# Side-chain swaps in an antibody Fv against a Bacillaceae DUF2642 domain-containing protein

Target sequence: MTYSFLEEETIYNAMETNSSVSFYVFDHLALGETIITGKTIFIDYNNKHFRLVKDTTEEILYLPFSMISKITK

Starting Fv: VH: QVQLVQSGAEVKKPGASVKVSCRASGYIPKRFQIHWVRQAPGQGLEWMGWSRLKSGTANYTQKFQGRVTLTTDTSINTAYMELSRLRPDDTAVYYCARMNDDIPGPPYLDPWGQGTLVTVSS VL: QSVLTQPPSASGSPGQSVTISCTGTSNYIGDGYVVSWYQHHPGKAPKLMIYEDSKRPSGVPDRFSGSKSGNTASLTVSGLQAEDEADYYCNSYLYLNTYVFGGGTKLTVL

Computed backbone of the complex, before any changes:
């Protein structure tokens, strides 16, 4: 809840500056964290998700705020 | 708006390969992703992988890694799914579908191709 | 064998309602996962009926509704009609642009 406001602001700032950042995503399938690096191109506030273009593959992901544990860079 | 048309039915022997085509028409953005899903007789839908039409970048489920190859021909906006070392249990209808990534909401599969029946028997 | 479990069959009479469940093994349906439902008539392409857990695409009648609670998604078909007889698959978007389908439910209209 309150941590989602901080993460949303960080995601917004990365999008506004067209910055590549790393997202630590808790992967329930692997029972661990996965690191995804890319640029945010859209924030879906109503669904608490954002669209990320991966640096490595340029695929567009739809990531939930709730699975983000850490943001670096 | 976007339409996907697949190649016709194929009959193959075990050990052979099959290559199914999926031609896209309409507006084709740079990141257009084609997903492949199959349905064996009496079975449910099974997701296989995807490729990006304009670049050929591909990703597969672990089950199909090593037997499936996803390629593209950008000059005719066509994606291909080739499955090698065919077994009788590869008999299925193979569908291509677009992952809708143009909408702000979540991605989903729409539209779908009409399906291609591949029969593997001796 | 699918990580999303659906009943293999469901039935109802014309005009009645039927609910088809889709339950994930611990975490495929809950928060962070997005559910869609597909209708599949034999010999035709699958058709998107519900996306984003509960939204209907244009052209899908409002008698089709989706919901999600905990680790279970549900598709409800009200006012059953003969053409609703089909296979129904739940589908979960895994945030890495991969998908998993449920085993499917054959809906029979009696």
């Amino acid at each position: 809840m309150t941590y989602s406001f901080l993460e949303e602001e960080t995601i917004y700032n990365a999008m506004e500056t067209n910055s590549s950042v790393s997202f630590y995503v808790f992967d329930h399938l692997a029972l661990g964290e996965t690191i995804i690096t890319g640029k945010t191109i859209f924030i879906d506030y109503n669904n608490k998700h954002f669209r990320l273009v991966k640096d490595t593959t340029e695929e567009i992901l739809y990531l939930p705020f709730s699975m983000i544990s850490k943001i670096t860079k | 708006q976007v339409q996907l048309v697949q190649s016709g039915a194929e009959v193959k022997k075990p050990g052979a390969s099959v290559k199914v085509s999926c031609r896209a028409s309409g507006y084709i953005p740079k990141r257009f992703q084609i997903h492949w899903v199959r349905q064996a007789p009496g079975q449910g839908l099974e997701w296989m992988g995807w490729s990006r039409l304009k670049s050929g970048t591909a990703n597969y489920t672990q089950k199909f890694q090593g037997r499936v190859t996803l390629t593209t021909d950008t000059s005719i906006n066509t994606a291909y799914m080739e499955l090698s070392r065919l077994r009788p249990d590869d008999t299925a209808v193979y569908y291509c579908a677009r992952m809708n990534d143009d909408i702000p909401g979540p991605p989903y599969l729409d539209p779908w191709g009409q399906g291609t029946l591949v029969t593997v028997s001796s | 064998q699918s990580v999303l479990t659906q009943p293999p069959s469901a039935s109802g009479s014309p005009g009645q309602s039927v609910t088809i469940s889709c339950t994930g093994t611990s975490n495929y349906i809950g928060d962070g996962y997005v559910v869609s439902w597909y209708q599949h008539h034999p010999g035709k392409a699958p058709k998107l009926m519900i996306y984003e857990d509960s939204k209907r695409p244009s052209g899908v009648p409002d008698r089709f509704s989706g919901s999600k609670s905990g680790n279970t998604a549900s598709l409800t078909v009200s006012g059953l009609q003969a053409e609703d007889e089909a296979d129904y698959y739940c589908n979960s978007y895994l945030y890495l642009n991969t998908y998993v389908f449920g085993g499917g439910t054959k809906l029979t209209v009696l």

The site on this DUF2642 domain-containing protein lay mostly on β-strands. It included the stretch from Glu58 to Pro64, where acidic residues give way to hydrophobic ones, with Thr57 and the helical Met67 on either side. It also took in a surface formed by Ile41, Phe42, Asp44, His49, Arg51 and Val53, and the segment from Val25 to Leu31, whose loop carries His28 and Leu29.

All structures and binding outcomes here were computed, not measured. Binder residues are marked VH or VL and numbered sequentially along each chain. Each variant was compared with the parent sequence, meaning the best design up to that point.

## 1. VH Gln33Arg

VH Gln33, in CDR-H1, only grazed target Glu59 and Ile60. The prediction for the binder was that Gln33Arg made it bind the target far worse. No reliable pose emerged to explain why. Arginine might seem a natural partner for the nearby glutamate, but there may have been too little room for it. The parent sequence was kept.

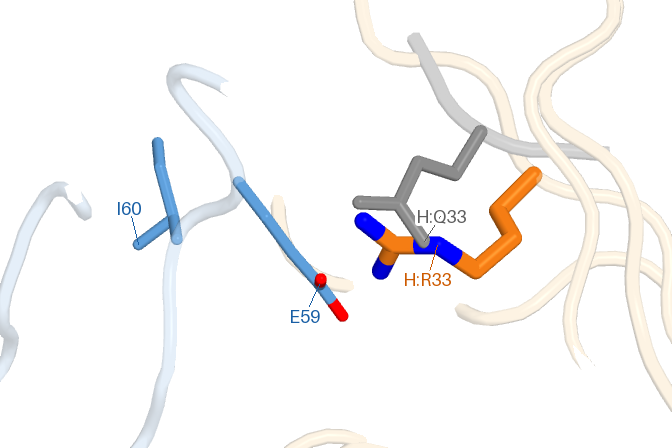
VH Gln33Arg beside target Glu59 and Ile60, with the old side chain gray, the new one orange and target residues blue. Here and below, any dashes link polar atoms that lie close in one sampled model; the text counts only contacts that most of the models share.

## 2. VH Pro107Phe

VH Pro107, in CDR-H3, rested against target Tyr62. Pro107Phe made predicted binding weaker and was dropped. The variant could not be placed on the target with confidence. Proline restricts the backbone, so a large aromatic replacement may have disturbed both the shape of the loop and its fit.

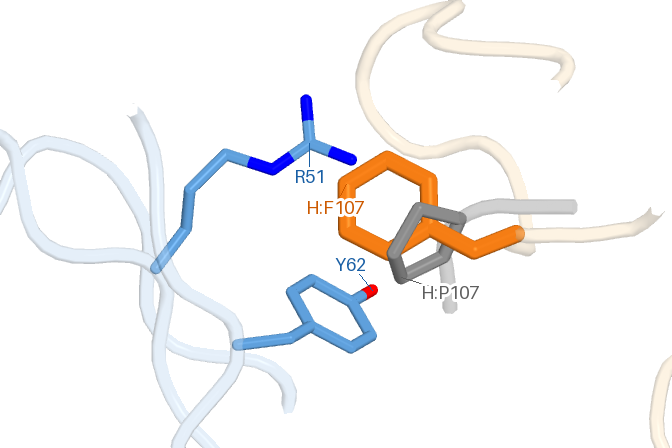
VH Pro107Phe with target Arg51 and Tyr62.

## 3. VL Lys55Tyr

VL Lys55, in CDR-L2, had no lasting contact with the target. Modelled on the target, Lys55Tyr was a probable wash. The tyrosine found no partner either, which likely explained the indifference. Elsewhere, VH Arg52 settled against target Glu59 and VH Ile103 against target Ile41, without evident benefit. The swap was not kept.

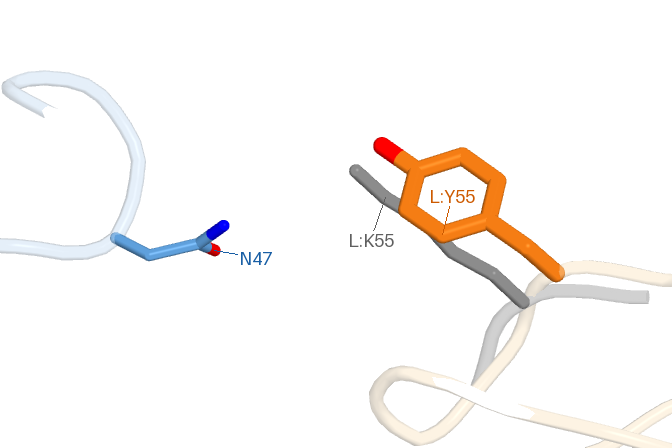
VL Lys55Tyr with target Asn47.

## 4. VH Arg52Met

VH Arg52, in CDR-H2, hydrogen-bonded to the backbone of target Thr57 and Glu58. The binder with Arg52Met was predicted to outbind the parent sequence, and replaced it.

Methionine gave up those bonds and lay against target Glu59. VH Arg31 gained a salt bridge to target Glu58, and VH Thr57 met the target's own Thr57. Removing the long, charged arginine may have let neighbouring residues settle more favourably on this acidic stretch.

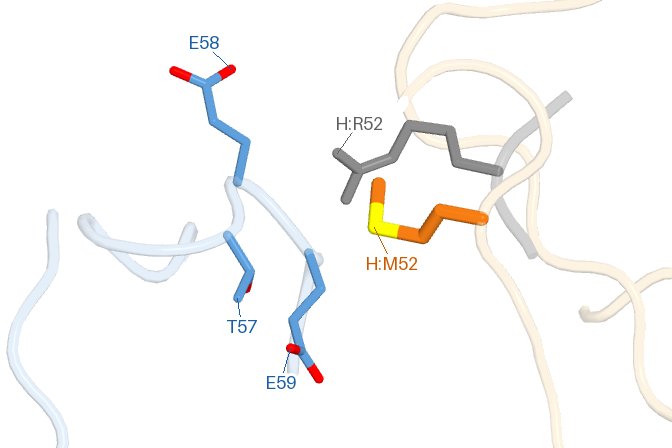
VH Arg52Met with target Thr57, Glu58 and Glu59.

## 5. VH Arg31Asn

VH Arg31, in CDR-H1, touched target Val53 and Ile60, and held target Glu58 through a salt bridge and a backbone hydrogen bond. When Arg31Asn was applied, computed binding stayed flat. Asparagine retained only the contact with target Ile60, while VL Tyr95 picked up target Pro64. The arginine's polar bonds were perhaps worth little on balance, as often happens where water competes for them. The parent sequence stood.

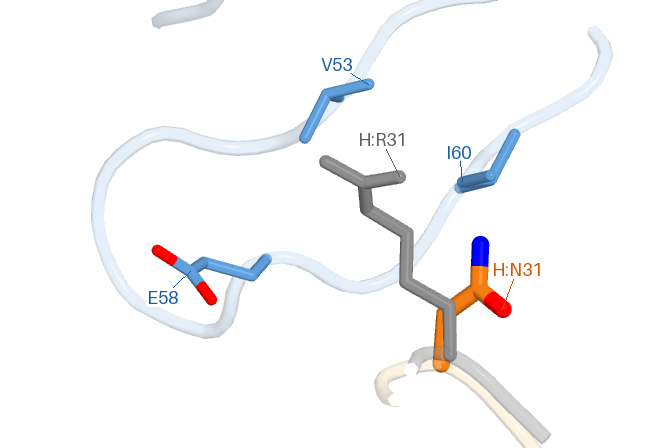
VH Arg31Asn with target Val53, Glu58 and Ile60.

## 6. VL Asn97Ser

VL Asn97, in CDR-L3, hydrogen-bonded to the backbone of target Ile60 and leaned on target Leu61. Asn97Ser was predicted to make the Fv bind the target worse, and was discarded. Serine kept the backbone bond and also bonded to target Glu59, but left target Leu61. VH Arg31 lost its bond to the backbone of target Glu58. The new hydrogen bond apparently did not make up for a less favourable overall fit.

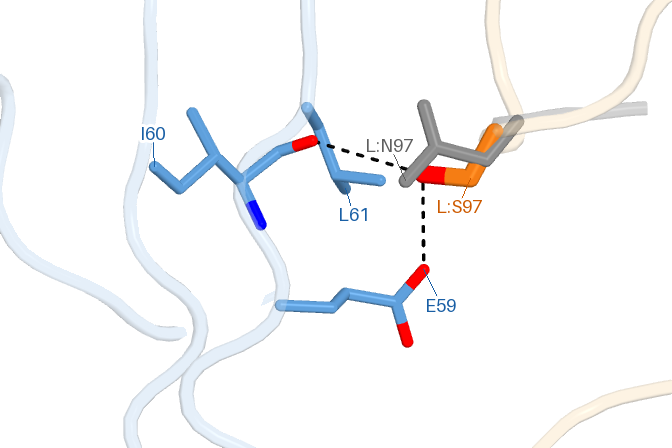
VL Asn97Ser with target Glu59, Ile60 and Leu61.

## 7. VL Tyr93Ser

VL Tyr93, in CDR-L3, lay against target Tyr62 and hydrogen-bonded to its backbone. Tyr93Ser made modelled binding weaker. Serine made no persistent contact, and a new bond from the VH Asn100 backbone to target Arg51 did not compensate. The position probably needed the reach and broad surface of the aromatic ring. Tyrosine was retained.

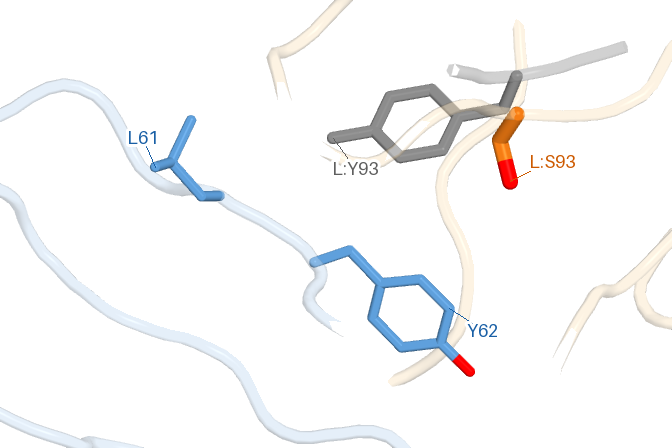
VL Tyr93Ser with target Leu61 and Tyr62.

## 8. VH Met52Asn

VH Met52 sat against target Glu59. Met52Asn on the target was, by prediction, a probable wash, so methionine stayed. Asparagine had no stable contact, and the salt bridge from VH Arg31 to target Glu58 disappeared. Since neither loss mattered much, the earlier gain at this position likely came more from removing arginine than from anything methionine added.

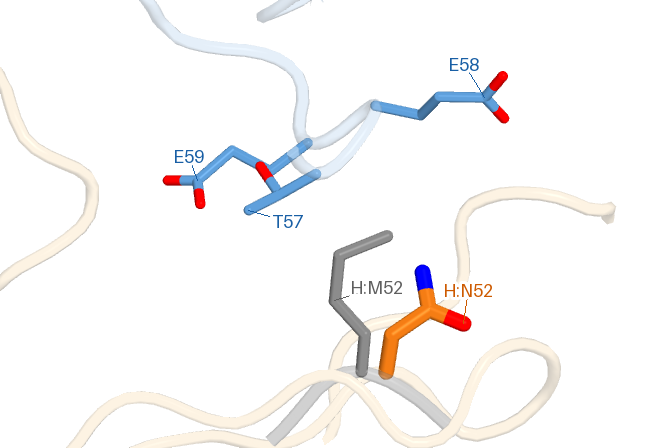
VH Met52Asn with target Thr57, Glu58 and Glu59.

## 9. VH Asn100Ser

VH Asn100, in CDR-H3, only brushed target Arg51. The binder with Asn100Ser matched the parent sequence in predicted binding. Serine's contact was just as marginal, though VL Tyr95 again reached target Pro64. Exchanging small polar side chains at the fringe of the interface seemed to matter little, and the swap was not carried forward.

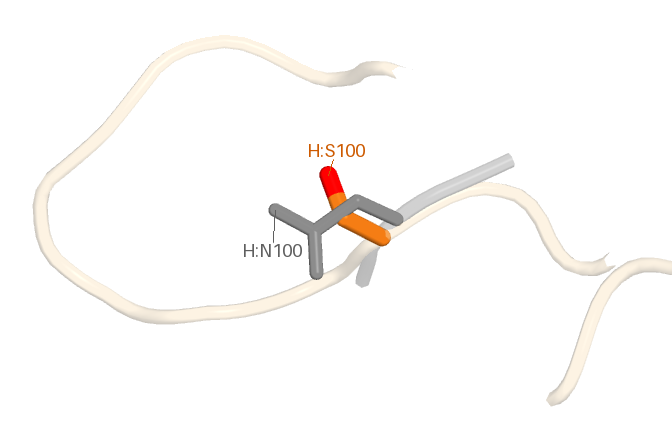
VH Asn100Ser, with no target residue near enough to be drawn.

## 10. VL Asn97Tyr

VL Asn97 still bonded to the backbone of target Ile60 and touched target Leu61. When Asn97Tyr was applied, expected binding went down, and the swap was dropped. There was no trustworthy pose to inspect. A residue so close to the target's backbone plausibly had no space for a phenol ring.

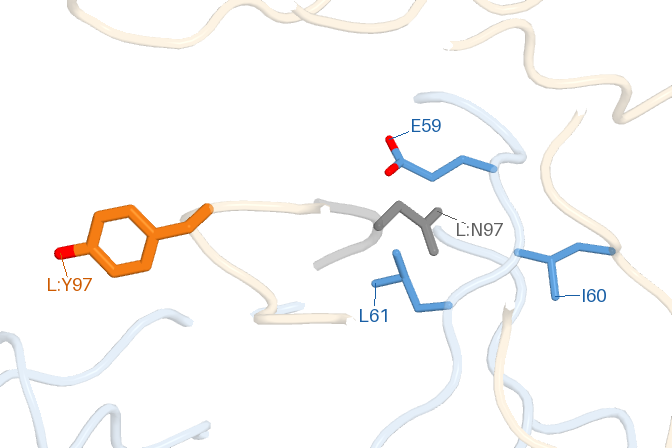
VL Asn97Tyr, with the variant laid onto the earlier design's pose, beside target Glu59, Ile60 and Leu61.

## 11. VL Asn97Gly

This swap removed the VL Asn97 side chain, which engaged target Ile60 and Leu61. The prediction was that Asn97Gly made the Fv bind the target no differently, and the parent sequence stood.

Glycine only skimmed target Glu59 and Leu61. VH Arg31 lost its backbone bond to target Glu58, and VH Met52 left target Glu59. However, VL Asn27 and VL Tyr33 gained hydrogen bonds to target His28, with the tyrosine also pressing against it. That compensation may explain why glycine was tolerated when serine was not.

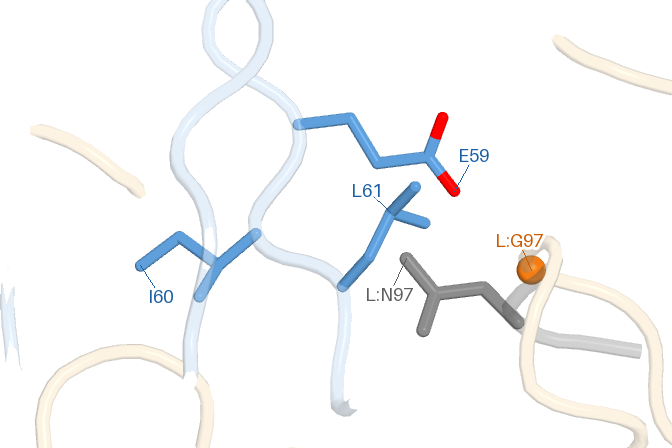
VL Asn97Gly with target Glu59, Ile60 and Leu61.

## 12. VH Ile103Glu

VH Ile103, in CDR-H3, contacted target Ile41 and Phe42, and its backbone bonded to target Arg51. Ile103Glu made predicted binding no different and was not kept. Glutamate lost the hydrophobic contacts, and VH Arg31 lost its salt bridge to target Glu58. The backbone bond to target Arg51 survived, joined by another from VH Asp101. This part of the loop may have depended more on its backbone than on the side chain.

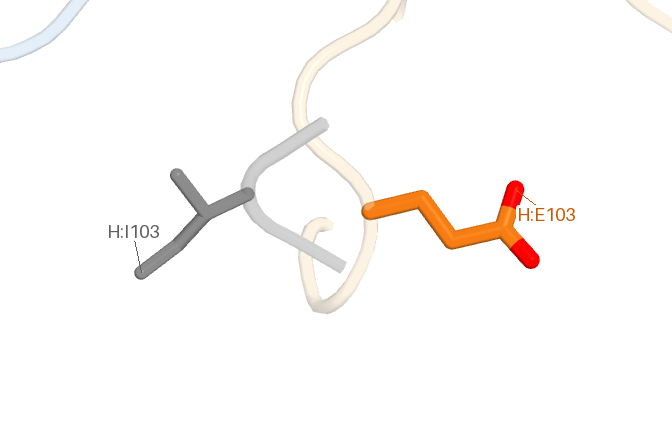
VH Ile103Glu, with the old binder laid onto the new pose and no target residue near enough to be drawn.

## 13. VL Tyr95Val

VL Tyr95, in CDR-L3, spanned target Val25, Asp27, Leu63 and Met67, and hydrogen-bonded to the aspartate. Modelled on the target, Tyr95Val was a probable improvement, and it entered the parent sequence.

Valine nestled against target Leu63 and Pro64. VL Tyr28 shifted from target Leu29 to His28, which VL Tyr33 now also touched and hydrogen-bonded to. A compact hydrophobic side chain likely suited this nonpolar patch while letting CDR-L1 close on the histidine, even though it touched less of the target itself.

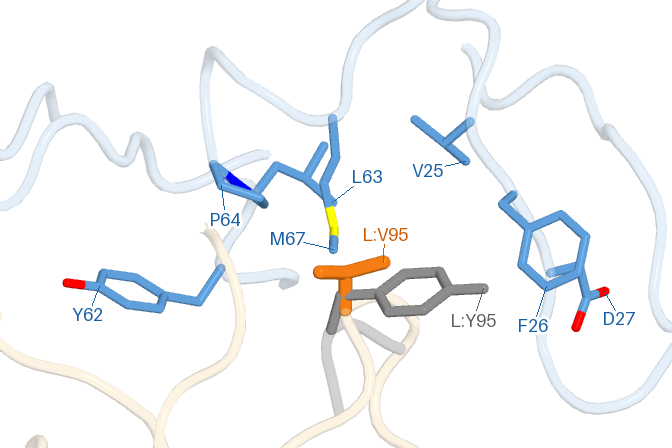
VL Tyr95Val with target Val25, Phe26, Asp27, Tyr62, Leu63, Pro64 and Met67.

## 14. VL Tyr33His

VL Tyr33, in CDR-L1, lay against target His28 and Met67 and hydrogen-bonded to the former. The binder with Tyr33His was computed to match the parent sequence, which was retained. The smaller ring kept only target Met67, while VH Trp47 and VH Asn59 gained contact with target Leu29. Losses and gains on this target loop may have cancelled.

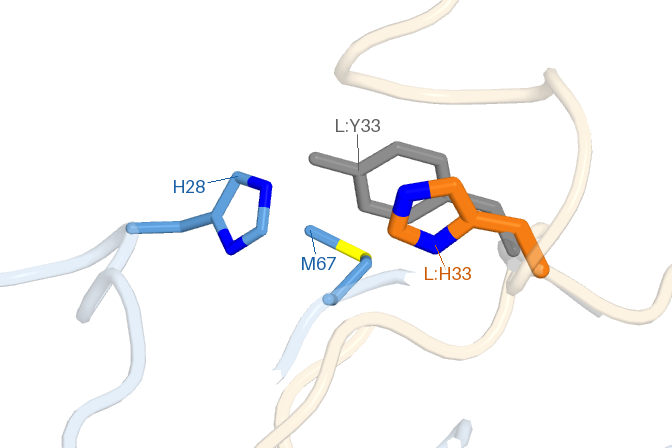
VL Tyr33His with target His28 and Met67.

## 15. VH Gly105Thr

VH Gly105, in CDR-H3, bonded through its backbone to target Arg51. When Gly105Thr was applied, predicted binding went up, and the variant became the parent sequence.

Threonine kept that bond, and target Arg51 gained packing from VH Ile103 and a backbone bond from VH Pro104. VL Glu52 no longer sat close to the like-charged target Asp44, though it lost its hydrogen bond to target Asn47. VL Tyr93 also lost its bond to the backbone of target Tyr62. The β-branched threonine may have steadied the loop around the arginine, and reduced charge repulsion could have helped.

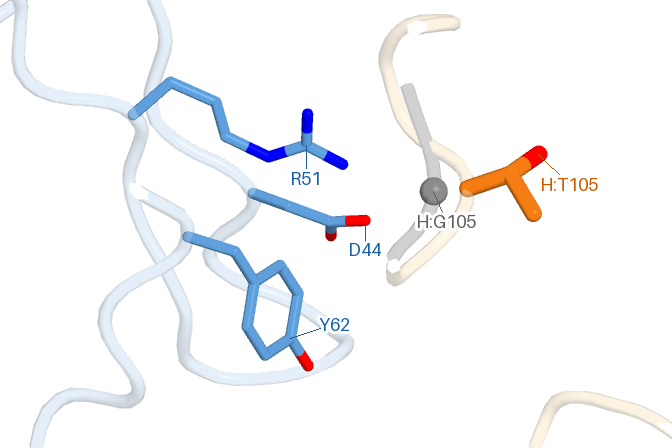
VH Gly105Thr with target Asp44, Arg51 and Tyr62.

## 16. VL Leu94Gly

VL Leu94, in CDR-L3, rested on target His28. Leu94Gly was predicted to make the Fv bind the target far worse, and was rejected.

Glycine made no lasting contact. VL Val34 reached target Tyr62, but the salt bridge from VH Arg31 to target Glu58 vanished, as did backbone bonds from VH Pro104 to target Arg51 and from VL Asn27 to target His28. Such scattered losses suggested that leucine supported the loop's shape and the seating of the whole Fv.

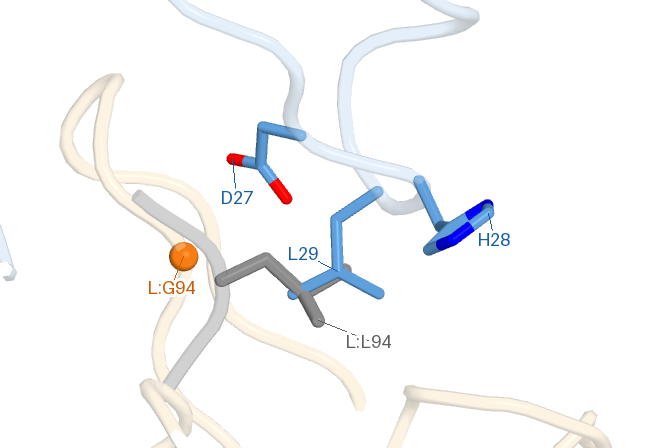
VL Leu94Gly with target Asp27, His28 and Leu29.

## 17. VL Asn97Asp

In this parent sequence, VL Asn97 hydrogen-bonded to target Glu59 and the backbone of target Ile60. Asn97Asp made computed binding far weaker, so asparagine stayed.

Aspartate lost those bonds and merely grazed target Ile60, Leu61 and Tyr62. VH Lys30 and VH Arg31 lost their salt bridges to target Glu58, and VH Arg31 left target Val53. New contacts from VH Ile103 to target Ile60 and from the VL Gly32 backbone to target His49 did not compensate. Aspartate resembles asparagine in shape but lacks its hydrogen-bond donor, and its charge was probably repelled by target Glu59.

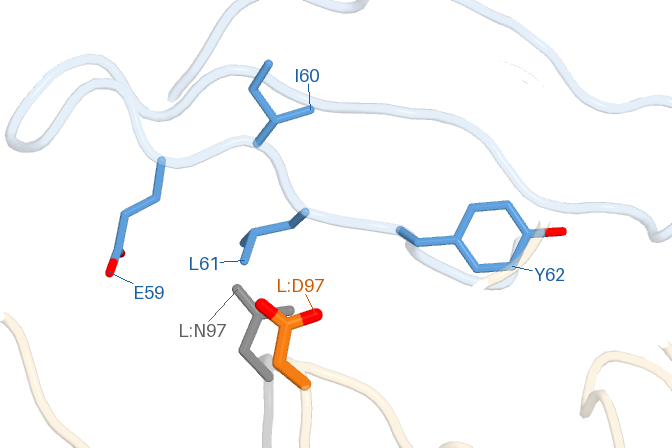
VL Asn97Asp with target Glu59, Ile60, Leu61 and Tyr62.

## 18. VL Tyr28Phe

VL Tyr28, in CDR-L1, leaned on target His28. Tyr28Phe on the target was a probable wash in the prediction and was not adopted. Phenylalanine touched both target His28 and Leu29, suggesting that the hydroxyl was dispensable. Other changes apparently balanced: among them, CDR-H3 rearranged its contacts with target Arg51, and the VL Asn27 backbone lost its bond to target His28.

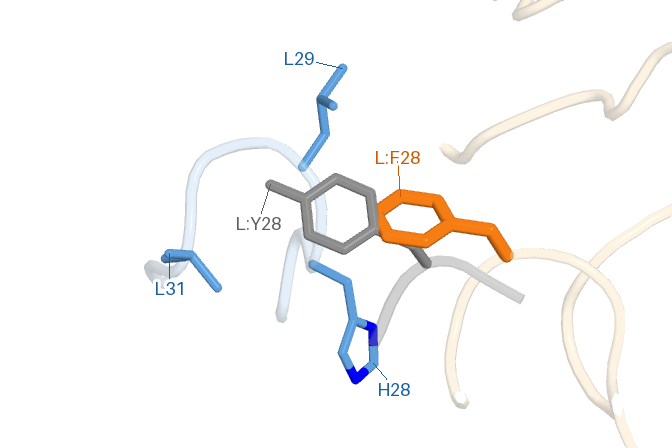
VL Tyr28Phe with target His28, Leu29 and Leu31.

## The resulting design

The best design carried VH Arg52Met + VH Gly105Thr + VL Tyr95Val. It was predicted to bind far better than the starting Fv, with a confidently modelled interface.

Final Fv: VH: QVQLVQSGAEVKKPGASVKVSCRASGYIPKRFQIHWVRQAPGQGLEWMGWSMLKSGTANYTQKFQGRVTLTTDTSINTAYMELSRLRPDDTAVYYCARMNDDIPTPPYLDPWGQGTLVTVSS VL: QSVLTQPPSASGSPGQSVTISCTGTSNYIGDGYVVSWYQHHPGKAPKLMIYEDSKRPSGVPDRFSGSKSGNTASLTVSGLQAEDEADYYCNSYLVLNTYVFGGGTKLTVL

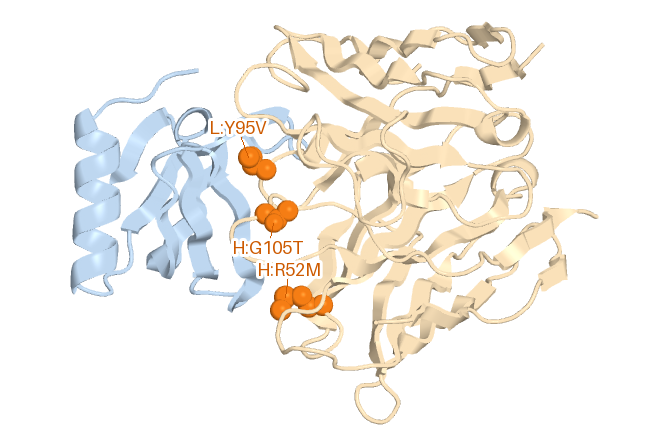
The final complex, with the target pale blue, the binder pale orange and the side chains that differ from the start as orange spheres.

## What the predictions favoured

CDR-L3 was especially sensitive. The predictions favoured an aromatic VL Tyr93 against target Tyr62, a substantial hydrophobic VL Leu94 beside target His28, and a compact VL Val95 on target Leu63 and Met67. Beside target Glu59 and the Ile60 backbone, the neutral amide of VL Asn97 was not bettered, and only glycine matched it. In CDR-L1, rings at VL positions 28 and 33 met the target's His28 loop and tolerated conservative swaps.

In CDR-H3, the predictions favoured a restrained loop offering its backbone to target Arg51, with threonine over glycine at VH position 105 and VH Pro107 against target Tyr62. The target's acidic stretch did not simply reward positive charge. VH Lys30 and VH Arg31 formed salt bridges to target Glu58, but the arginine was replaceable, and neutral residues were preferred at VH position 52.

The swaps to avoid, on these predictions, were those that added bulk at VH Gln33, VH Pro107 or VL Asn97, stripped the side chain from VL Tyr93 or VL Leu94, or put serine or, above all, negatively charged aspartate at VL position 97.